Interviewer: Two sequences set the scene, and the binder is a nanobody numbered straight along its chain.
Target, frataxin from Pleistophoridae: MLQKIADQRSYLTAAHNTLTALEKKLDNDYGEIEHNNNVIEYTVDGVGRYVVSRQPSVMELWVSSPITGPSKFGMVEKKFVEKKNGMEIMKYFEMEMERIKRMLGNR
Starting binder: QVQLAESGGGLVQPGGSLRLSCSASGGTDGINFMGWYRQAPGKQRELVASINMKEPGITNYADSVKGRFTISRDNVEKRVYLEMNNLKPEDTAVYYCNALKGLGEYWGQGTQVTVSS

The predicted pose of the binder on its target:
Amino acid sequence: MLQKIADQRSYLTAAHNTLTALEKKLDNDYGEIEHNNNVIEYTVDGVGRYVVSRQPSVMELWVSSPITGPSKFGMVEKKFVEKKNGMEIMKYFEMEMERIKRMLGNR
Amino acid sequence: QVQLAESGGGLVQPGGSLRLSCSASGGTDGINFMGWYRQAPGKQRELVASINMKEPGITNYADSVKGRFTISRDNVEKRVYLEMNNLKPEDTAVYYCNALKGLGEYWGQGTQVTVSS
Repeated sequence: MLQKIADQRSYLTAAHNTLTALEKKLDNDYGEIEHNNNVIEYTVDGVGRYVVSRQPSVMELWVSSPITGPSKFGMVEKKFVEKKNGMEIMKYFEMEMERIKRMLGNR
Repeated sequence: QVQLAESGGGLVQPGGSLRLSCSASGGTDGINFMGWYRQAPGKQRELVASINMKEPGITNYADSVKGRFTISRDNVEKRVYLEMNNLKPEDTAVYYCNALKGLGEYWGQGTQVTVSS
């Protein structure tokens, strides 16, 4: 019981800090960000819409990308990491932003 | 691995038209974006047009081709087309098909388009 409560509080804090950092990264000239309840939406004209959502029942953050498709990031030591490739969610978004920049090239 | 095959390039006079086609094979489920890039001699490869394979109508064009080129798709066959109208000498380049699947990025071998009087 107490360990489950502590794990959930740790998740909520880490998720909040991660989503806050992500909002700052996505507050840019390439797209428009919207934060509704526990979901971040980031829309890039000519590319599509990203959705980032909290999944507290499994202590994950889920991402839907118009480029790479769905990804699930599990909490490891206050960070969120995709299990298949070990990529931390902020690094993932750095790579996605570089793809977006190339796709918007000579617009 | 995804394999891309381009066709439809050739020699055309200024003001003419060409239609490029690209077909994808080899593990095409999960391709979310396809598009066309071009590279003229001595220049860097640049975007021409891209299209979202999952959400029709989401397209992107380089400013230099807007109103003259149209990208379209066949999501069932995983094929994309580039209609090129009112071609100009500056459109001369090798045109490459591109596909994005997950973290993967795939390219065709290119097809030459030459616009010359």
Where does the binder sit?

Designer: It sits across a helix, a strand and the loops beside them. The target's helix offers Arg99, Arg102 and Met103, the strand offers Val47, and the loops offer Gly46, Pro66 and Ile67. So the site is a greasy patch edged by positive charge. The binder's first loop, CDR1, brings Asn32 and Phe33 to Ile67 and its neighbors. In CDR2, Asn52 hydrogen-bonds to the backbone of Val47 and Ile58 lies against Gly46 and Val47. In CDR3, Leu100 covers Ile67 and Met103, the backbones of Gly102 and Leu103 hydrogen-bond to Arg99, and Glu105 forms a salt bridge with Arg102. The structures are computed, and each outcome is a predicted change in binding, not a measurement.

Interviewer: Will serine 50 to lysine, threonine 59 to aspartate and glycine 104 to asparagine together let the binder engage the target more strongly?

Designer: In the baseline, Ser50 and Thr59 in CDR2 make only slight contact, Ser50 with the target's Gly46 and Met103 and Thr59 with Gly46. Gly104 in CDR3 grazes Arg99. The prediction is no, far less strongly, and the baseline stays. The model finds no placement it trusts, so there are no new contacts to read. Lys50 adds positive charge to a site already rich in arginine, which may hurt, but the three edits can't be separated.

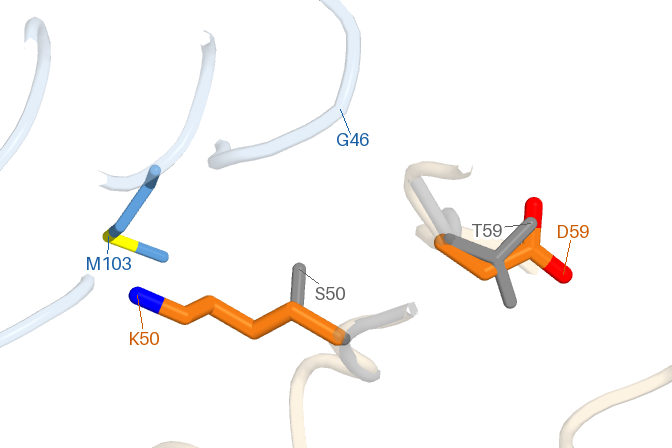
Serine 50 to lysine and threonine 59 to aspartate, with old side chains in gray, new ones in orange and the target's Gly46 and Met103 in blue. These views use one predicted model apiece and draw its polar contacts as dashes; the text counts only contacts that most of the models share.

Interviewer: What is the expected affinity change for the leucine 103 to isoleucine variant?

Designer: Leu103, in CDR3, holds Arg99 through a backbone hydrogen bond, while its side chain has no steady partner. The expected change is none to speak of, and the baseline stays. Ile103 keeps the backbone bond and now rests against the target's Asn85 and Met95, while Phe33 lets go of Pro66. The two side chains are similar in size and greasiness, which probably explains the near tie.

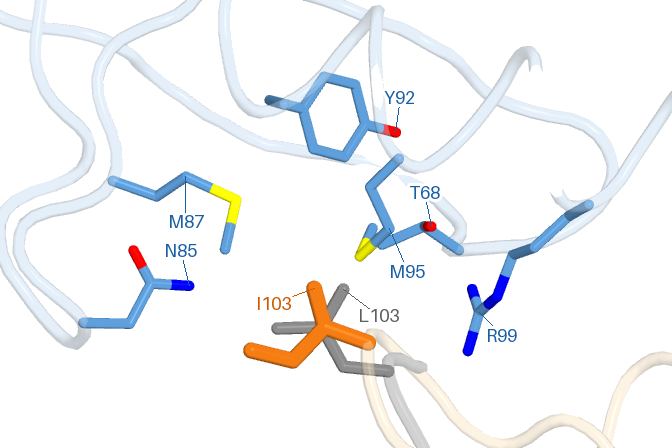
Leucine 103 to isoleucine, beside the target's Thr68, Asn85, Met87, Tyr92, Met95 and Arg99.

Interviewer: How does the variant with asparagine 52 to methionine, threonine 59 to serine and leucine 100 to alanine compare with the baseline in predicted affinity?

Designer: Asn52's side chain hydrogen-bonds to the backbone of Val47, Thr59 brushes Gly46, and Leu100 covers Ile67 and Met103. The variant is predicted to fall far short of the baseline, which stays. Again, the model can't settle the binder on the target. Methionine can't replace asparagine's hydrogen bond and alanine is much smaller than leucine, so either loss could contribute, but the design doesn't say which matters.

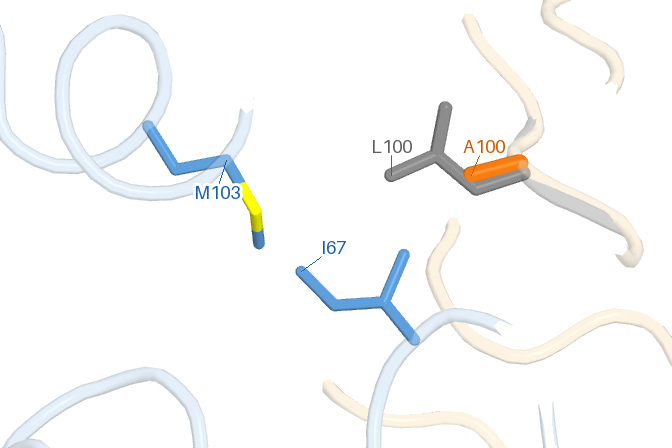
Leucine 100 to alanine, facing the target's Ile67 and Met103.

Interviewer: Will glutamate 55 to isoleucine, proline 56 to alanine and glycine 104 to aspartate let the binder engage the target more strongly?

Designer: Glu55 and Pro56, in CDR2, have no lasting contact with the target, and Gly104 only grazes Arg99. The prediction is no, much less strongly, so the baseline is unchanged. No reliable complex emerges. An acid near Arg99 might look attractive on charge alone, so the contacts leave this failure unexplained, and no single edit can be blamed.

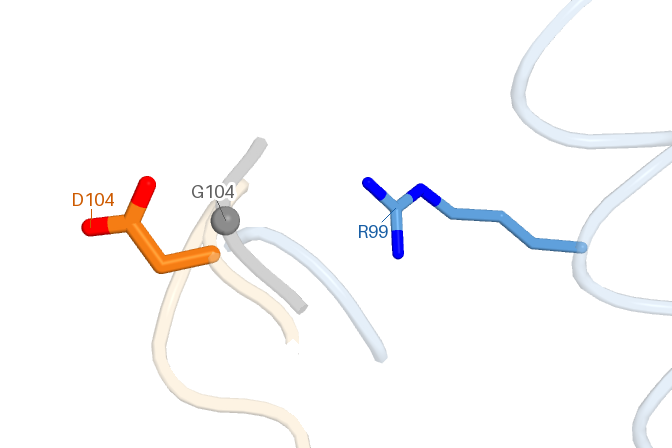
Glycine 104 to aspartate, near the target's Arg99.

Interviewer: What is the expected affinity change for the leucine 103 to phenylalanine variant?

Designer: The old residue is the same Leu103, tied to Arg99 by its backbone. The expected change is an increase, and this design becomes the new baseline. Phe103 keeps that bond and reaches the target's Thr68, Met87, Tyr92 and Met95. Elsewhere, Asn60's side chain trades a hydrogen bond to the backbone of Met103 for one to Gly46, and Phe33 loses Pro66. The likely reason is size: a large aromatic ring covers greasy surface that leucine leaves bare.

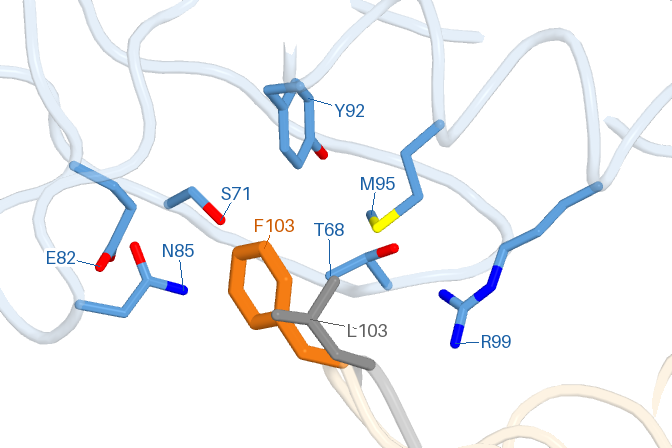
Leucine 103 to phenylalanine, among the target's Thr68, Ser71, Glu82, Asn85, Tyr92, Met95 and Arg99.

Interviewer: How does the glycine 102 to leucine variant compare with the new baseline in predicted affinity?

Designer: Gly102, just before Phe103 in CDR3, makes a backbone hydrogen bond to Arg99. The variant is predicted to fall far short, and the baseline stays. The modelled binder has no dependable position on the target. Glycine has no side chain, so leucine's bulk may simply not fit here.

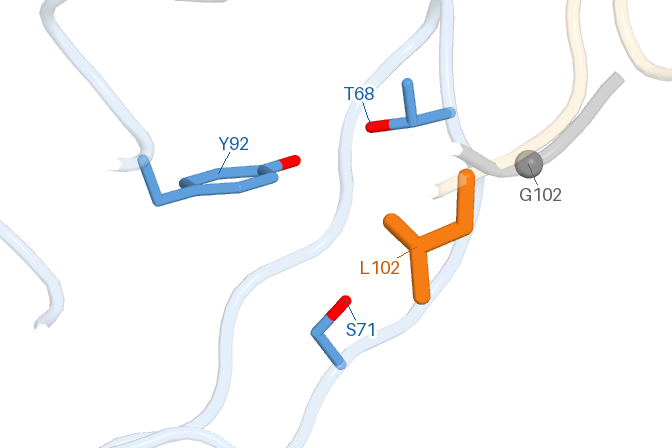
Glycine 102 to leucine, near the target's Thr68, Ser71 and Tyr92.

Interviewer: Will phenylalanine 33 to lysine, isoleucine 58 to methionine and leucine 100 to phenylalanine let the binder engage the target more strongly?

Designer: All three old residues are greasy and in use. Phe33 touches the target's Val47, Ile67 and Met103, Ile58 touches Gly46 and Val47, and Leu100 touches Ile67 and Met103. The prediction is no, far less strongly, and the baseline holds. The model offers no credible pose. A charged lysine set against a greasy patch is a plausible culprit, though the other two edits may share the blame.

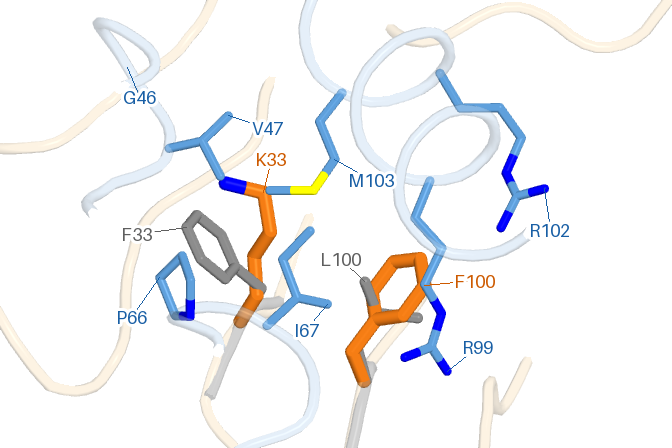
Phenylalanine 33 to lysine and leucine 100 to phenylalanine, with the target's Gly46, Val47, Pro66, Ile67, Arg99, Arg102 and Met103.

Interviewer: What is the expected affinity change for the phenylalanine 33 to isoleucine variant?

Designer: Phe33, in CDR1, lies against Val47, Ile67 and Met103. The expected change is an increase, and this design becomes the baseline. Yet Ile33 is modelled resting on Ile67 alone, Leu47 loses Gly105, and Asn60's hydrogen bond moves back from the backbone of Gly46 to that of Met103. Fewer contacts don't explain a gain. Isoleucine does keep the position greasy with a smaller side chain, which may suit the space better.

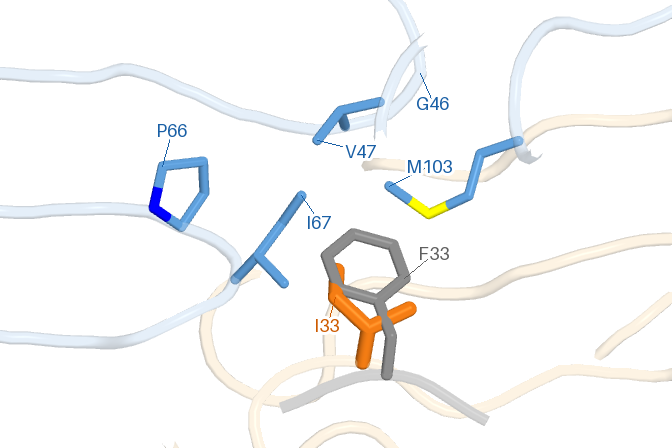
Phenylalanine 33 to isoleucine, facing the target's Gly46, Val47, Pro66, Ile67 and Met103.

Interviewer: How does the glycine 102 to alanine variant compare with the baseline in predicted affinity?

Designer: Gly102 still holds Arg99 through its backbone. The variant is predicted to fall far short, so the baseline stays. Ala102 loses that hydrogen bond and gains only a faint touch on Thr68, while neighboring Phe103 comes away from Thr68 and Tyr92. Even one added methyl group seems too much here, in keeping with the leucine result.

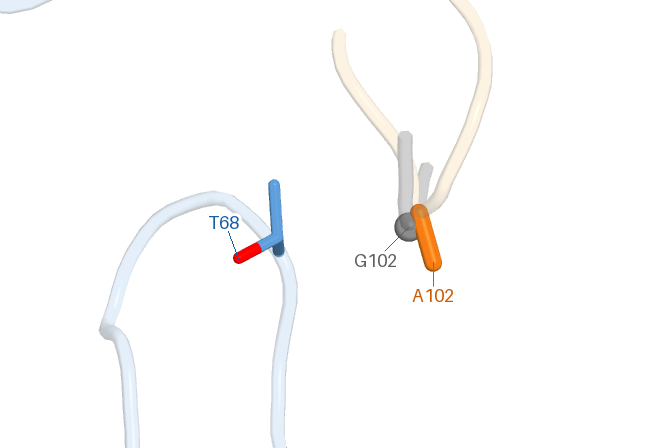
Glycine 102 to alanine, beside the target's Thr68.

Interviewer: Will serine 50 to asparagine, isoleucine 58 to leucine and glycine 104 to tyrosine let the binder engage the target more strongly?

Designer: Ser50 barely meets Gly46 and Met103, Ile58 covers Gly46 and Val47, and Gly104 now has a backbone hydrogen bond to Arg99. The prediction is yes, more strongly, and all three edits carry forward in the new baseline. Asn50's side chain hydrogen-bonds to the backbone of Met103 and also lies against that residue. Leu58 keeps only Gly46, and Tyr104 keeps the backbone bond to Arg99. Tyr37 gains a hydrogen bond to Arg102, while Asn52 loses its bond to Val47. Asn50 offers the clearest new contact, but this design alone can't assign the credit.

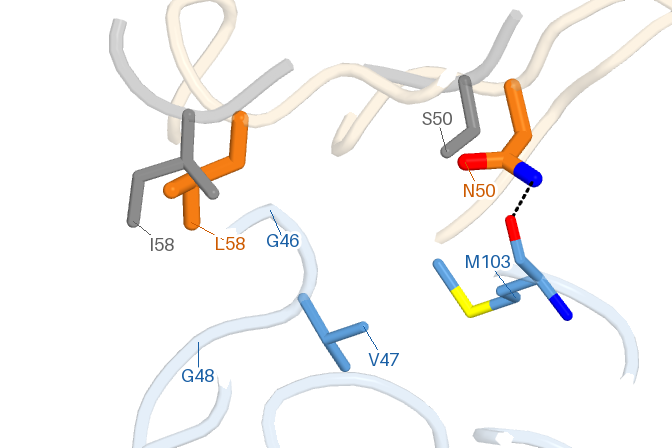
Serine 50 to asparagine and isoleucine 58 to leucine, near the target's Gly46, Val47, Gly48 and Met103.

Interviewer: What is the expected affinity change for the asparagine 50 to serine variant?

Designer: This takes one of those three edits back, removing Asn50's hydrogen bond and packing at Met103. The expected change is a decrease, and the baseline stays. Ser50 scarcely reaches Met103. Asn52 regains its bond to the backbone of Val47, but Asn60 loses its hold on Gly46. Serine is polar too, so its shorter reach is the likely problem. This isolates a predicted benefit for asparagine over serine.

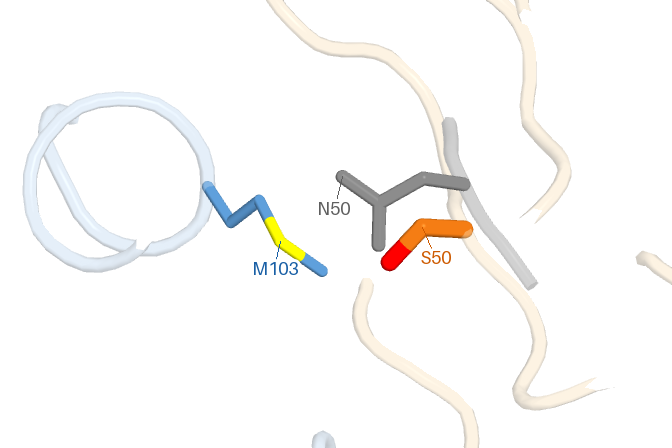
Asparagine 50 to serine, beside the target's Met103.

Interviewer: How does the asparagine 50 to methionine variant compare with the baseline in predicted affinity?

Designer: The same hydrogen bond and packing at Met103 are at stake. The variant is predicted to fall short, and the baseline stays. Met50 still lies against Met103 but no longer hydrogen-bonds to its backbone, and Asn60 loses its bond to Gly46. Greasy contact alone doesn't seem to make up for the missing polar group.

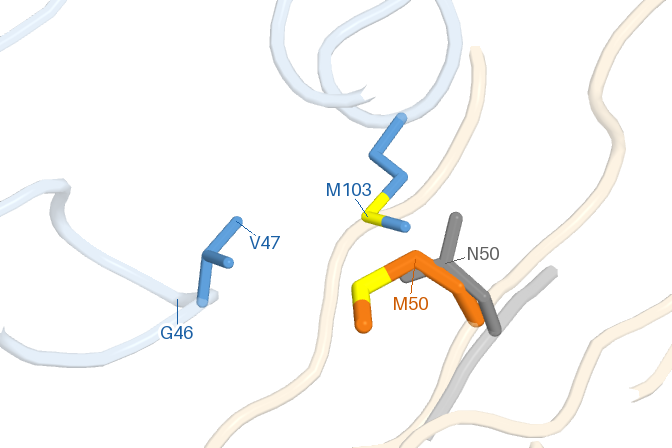
Asparagine 50 to methionine, near the target's Gly46, Val47 and Met103.

Interviewer: Will isoleucine 33 to leucine let the binder engage the target more strongly?

Designer: Ile33 now touches both Ile67 and Met103. The prediction is no, far less strongly, so the baseline stays. Leu33 leaves Ile67 for Arg102 and Met103, and the whole binder shifts. Asn32 loses its hydrogen bond to the backbone of Ile67, and Tyr37 lets go of Arg102. The two side chains are equally greasy and equal in atom count, so their different shapes are the likely cause.

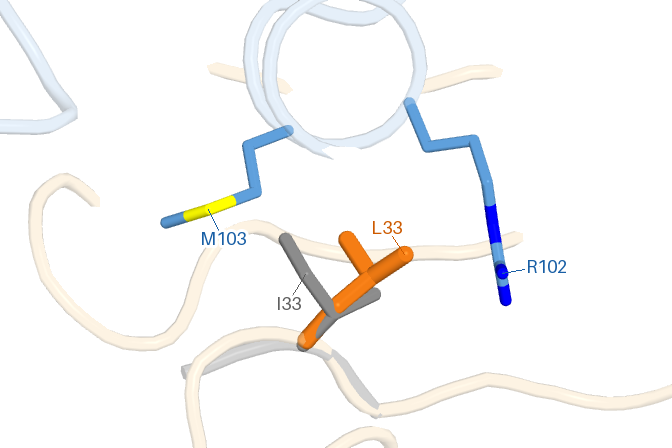
Isoleucine 33 to leucine, near the target's Arg102 and Met103.

Interviewer: What is the expected affinity change for the tyrosine 104 to proline variant?

Designer: Tyr104 contributes a backbone hydrogen bond to Arg99. The expected change is a large decrease, and the baseline stays. Pro104 only skims Arg99, and Tyr37 loses its contacts with Arg102, although Phe103 gains a backbone bond to Arg99. Proline's rigid backbone may disturb the loop, but that is an inference.

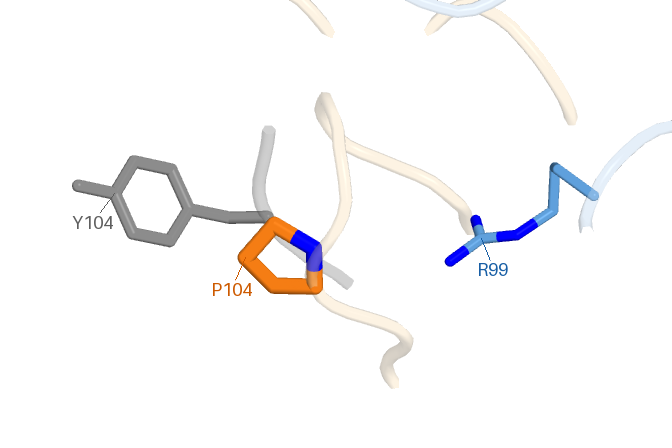
Tyrosine 104 to proline, beside the target's Arg99.

Interviewer: How does the leucine 100 to tyrosine variant compare with the baseline in predicted affinity?

Designer: In this baseline, Leu100 touches only Ile67. The variant is predicted to fall short, and the baseline stays. On paper Tyr100 gains plenty: it covers Ile67, Arg99 and Met103 and hydrogen-bonds to Arg102. But Tyr37 loses its own bond to Arg102, and Asn60 comes off Met103. The larger ring may disturb its neighbors, though the contacts don't fully explain the drop.

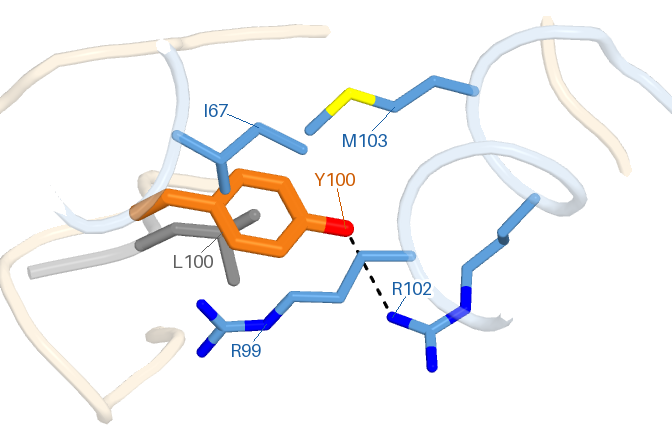
Leucine 100 to tyrosine, with the target's Ile67, Arg99, Arg102 and Met103.

Interviewer: Will asparagine 50 to glycine let the binder engage the target more strongly?

Designer: Asn50 is still the residue that bonds to and covers Met103. The prediction is no, far less strongly, and the baseline stays. Gly50 has no lasting contact, and Asn60 loses its packing on Gly46 and Met103. With no side chain, glycine can supply neither the hydrogen bond nor the cover.

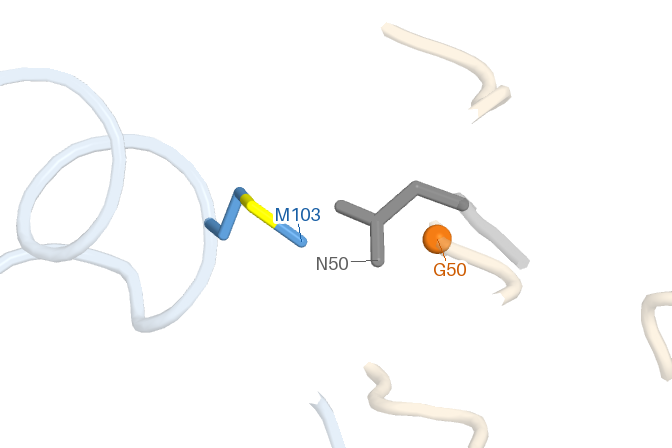
Asparagine 50 to glycine, beside the target's Met103.

Interviewer: What is the expected affinity change for the leucine 100 to isoleucine variant?

Designer: Leu100 rests on Ile67. The expected change is none to speak of, so the baseline stays. Ile100 makes the same contact, as its similar size and greasiness would suggest.

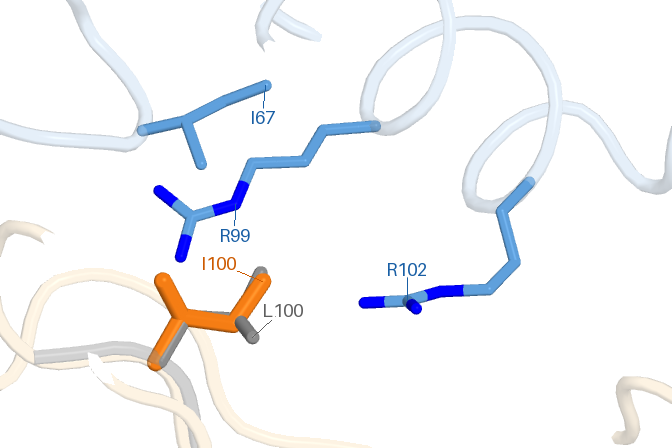
Leucine 100 to isoleucine, near the target's Ile67, Arg99 and Arg102.

Interviewer: How does the tyrosine 104 to glutamine variant compare with the baseline in predicted affinity?

Designer: Tyr104's recorded contact is its backbone bond to Arg99. The variant is predicted to match the baseline closely, and the baseline stays. Gln104 loses that bond and merely grazes Arg99, while Tyr37 loses its packing on Arg102. So neither the aromatic ring nor the backbone bond appears essential here.

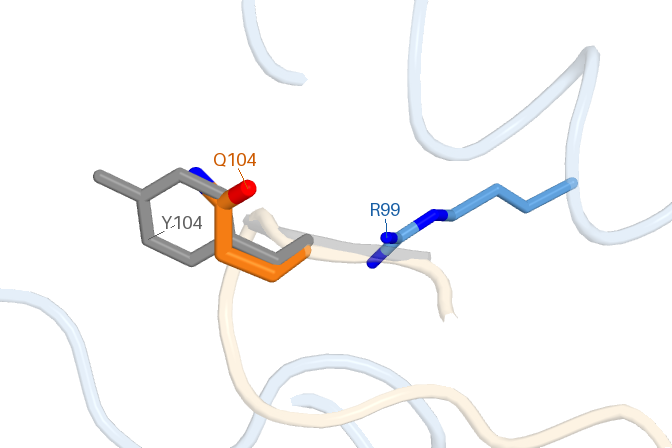
Tyrosine 104 to glutamine, beside the target's Arg99.

Interviewer: Which design ends up as the overall best?

Designer: The one carrying Ile33, Asn50, Leu58, Phe103 and Tyr104, predicted to bind far better than the starting binder.
Final binder: QVQLAESGGGLVQPGGSLRLSCSASGGTDGINIMGWYRQAPGKQRELVANINMKEPGLTNYADSVKGRFTISRDNVEKRVYLEMNNLKPEDTAVYYCNALKGFYEYWGQGTQVTVSS

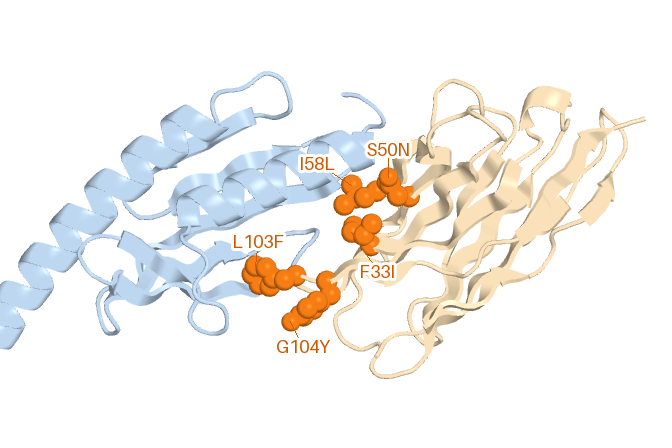
The whole final complex, with the target in pale blue, the binder in pale orange and the side chains that differ from the start as orange spheres.

Interviewer: What does this target want from a binder?

Designer: The predictions favor a large aromatic at 103, where phenylalanine covers Thr68, Met87, Tyr92 and Met95; leucine and isoleucine rank lower. Beside it, keep glycine at 102, since both alanine and leucine are predicted to be very costly.

Position 50 favors asparagine, which combines reach with a hydrogen bond to the backbone of Met103. Serine, methionine and glycine all fall behind, and lysine fails only in company. Position 33 favors isoleucine over phenylalanine, and leucine is a poor substitute; lysine there was tried only alongside other edits.

At 100, leucine and isoleucine serve equally well against Ile67, and tyrosine is worse despite its extra contacts. Alanine and phenylalanine appear only in failed combinations, so their own effects are unknown. Position 104 accepts tyrosine or glutamine, but proline is best avoided. Leucine at 58 arrived with other edits, so its value is unproven.

Glu105 is worth keeping for its salt bridge with Arg102, as are Asn32 and Asn60 for their hydrogen bonds to the target's backbone, though none of these was varied. In short, the predictions favor greasy side chains of the right shape over the greasy patch, polar reach toward exposed backbone, and a negative charge facing Arg102. They warn against bulk at 102 and against judging an edit by its number of contacts.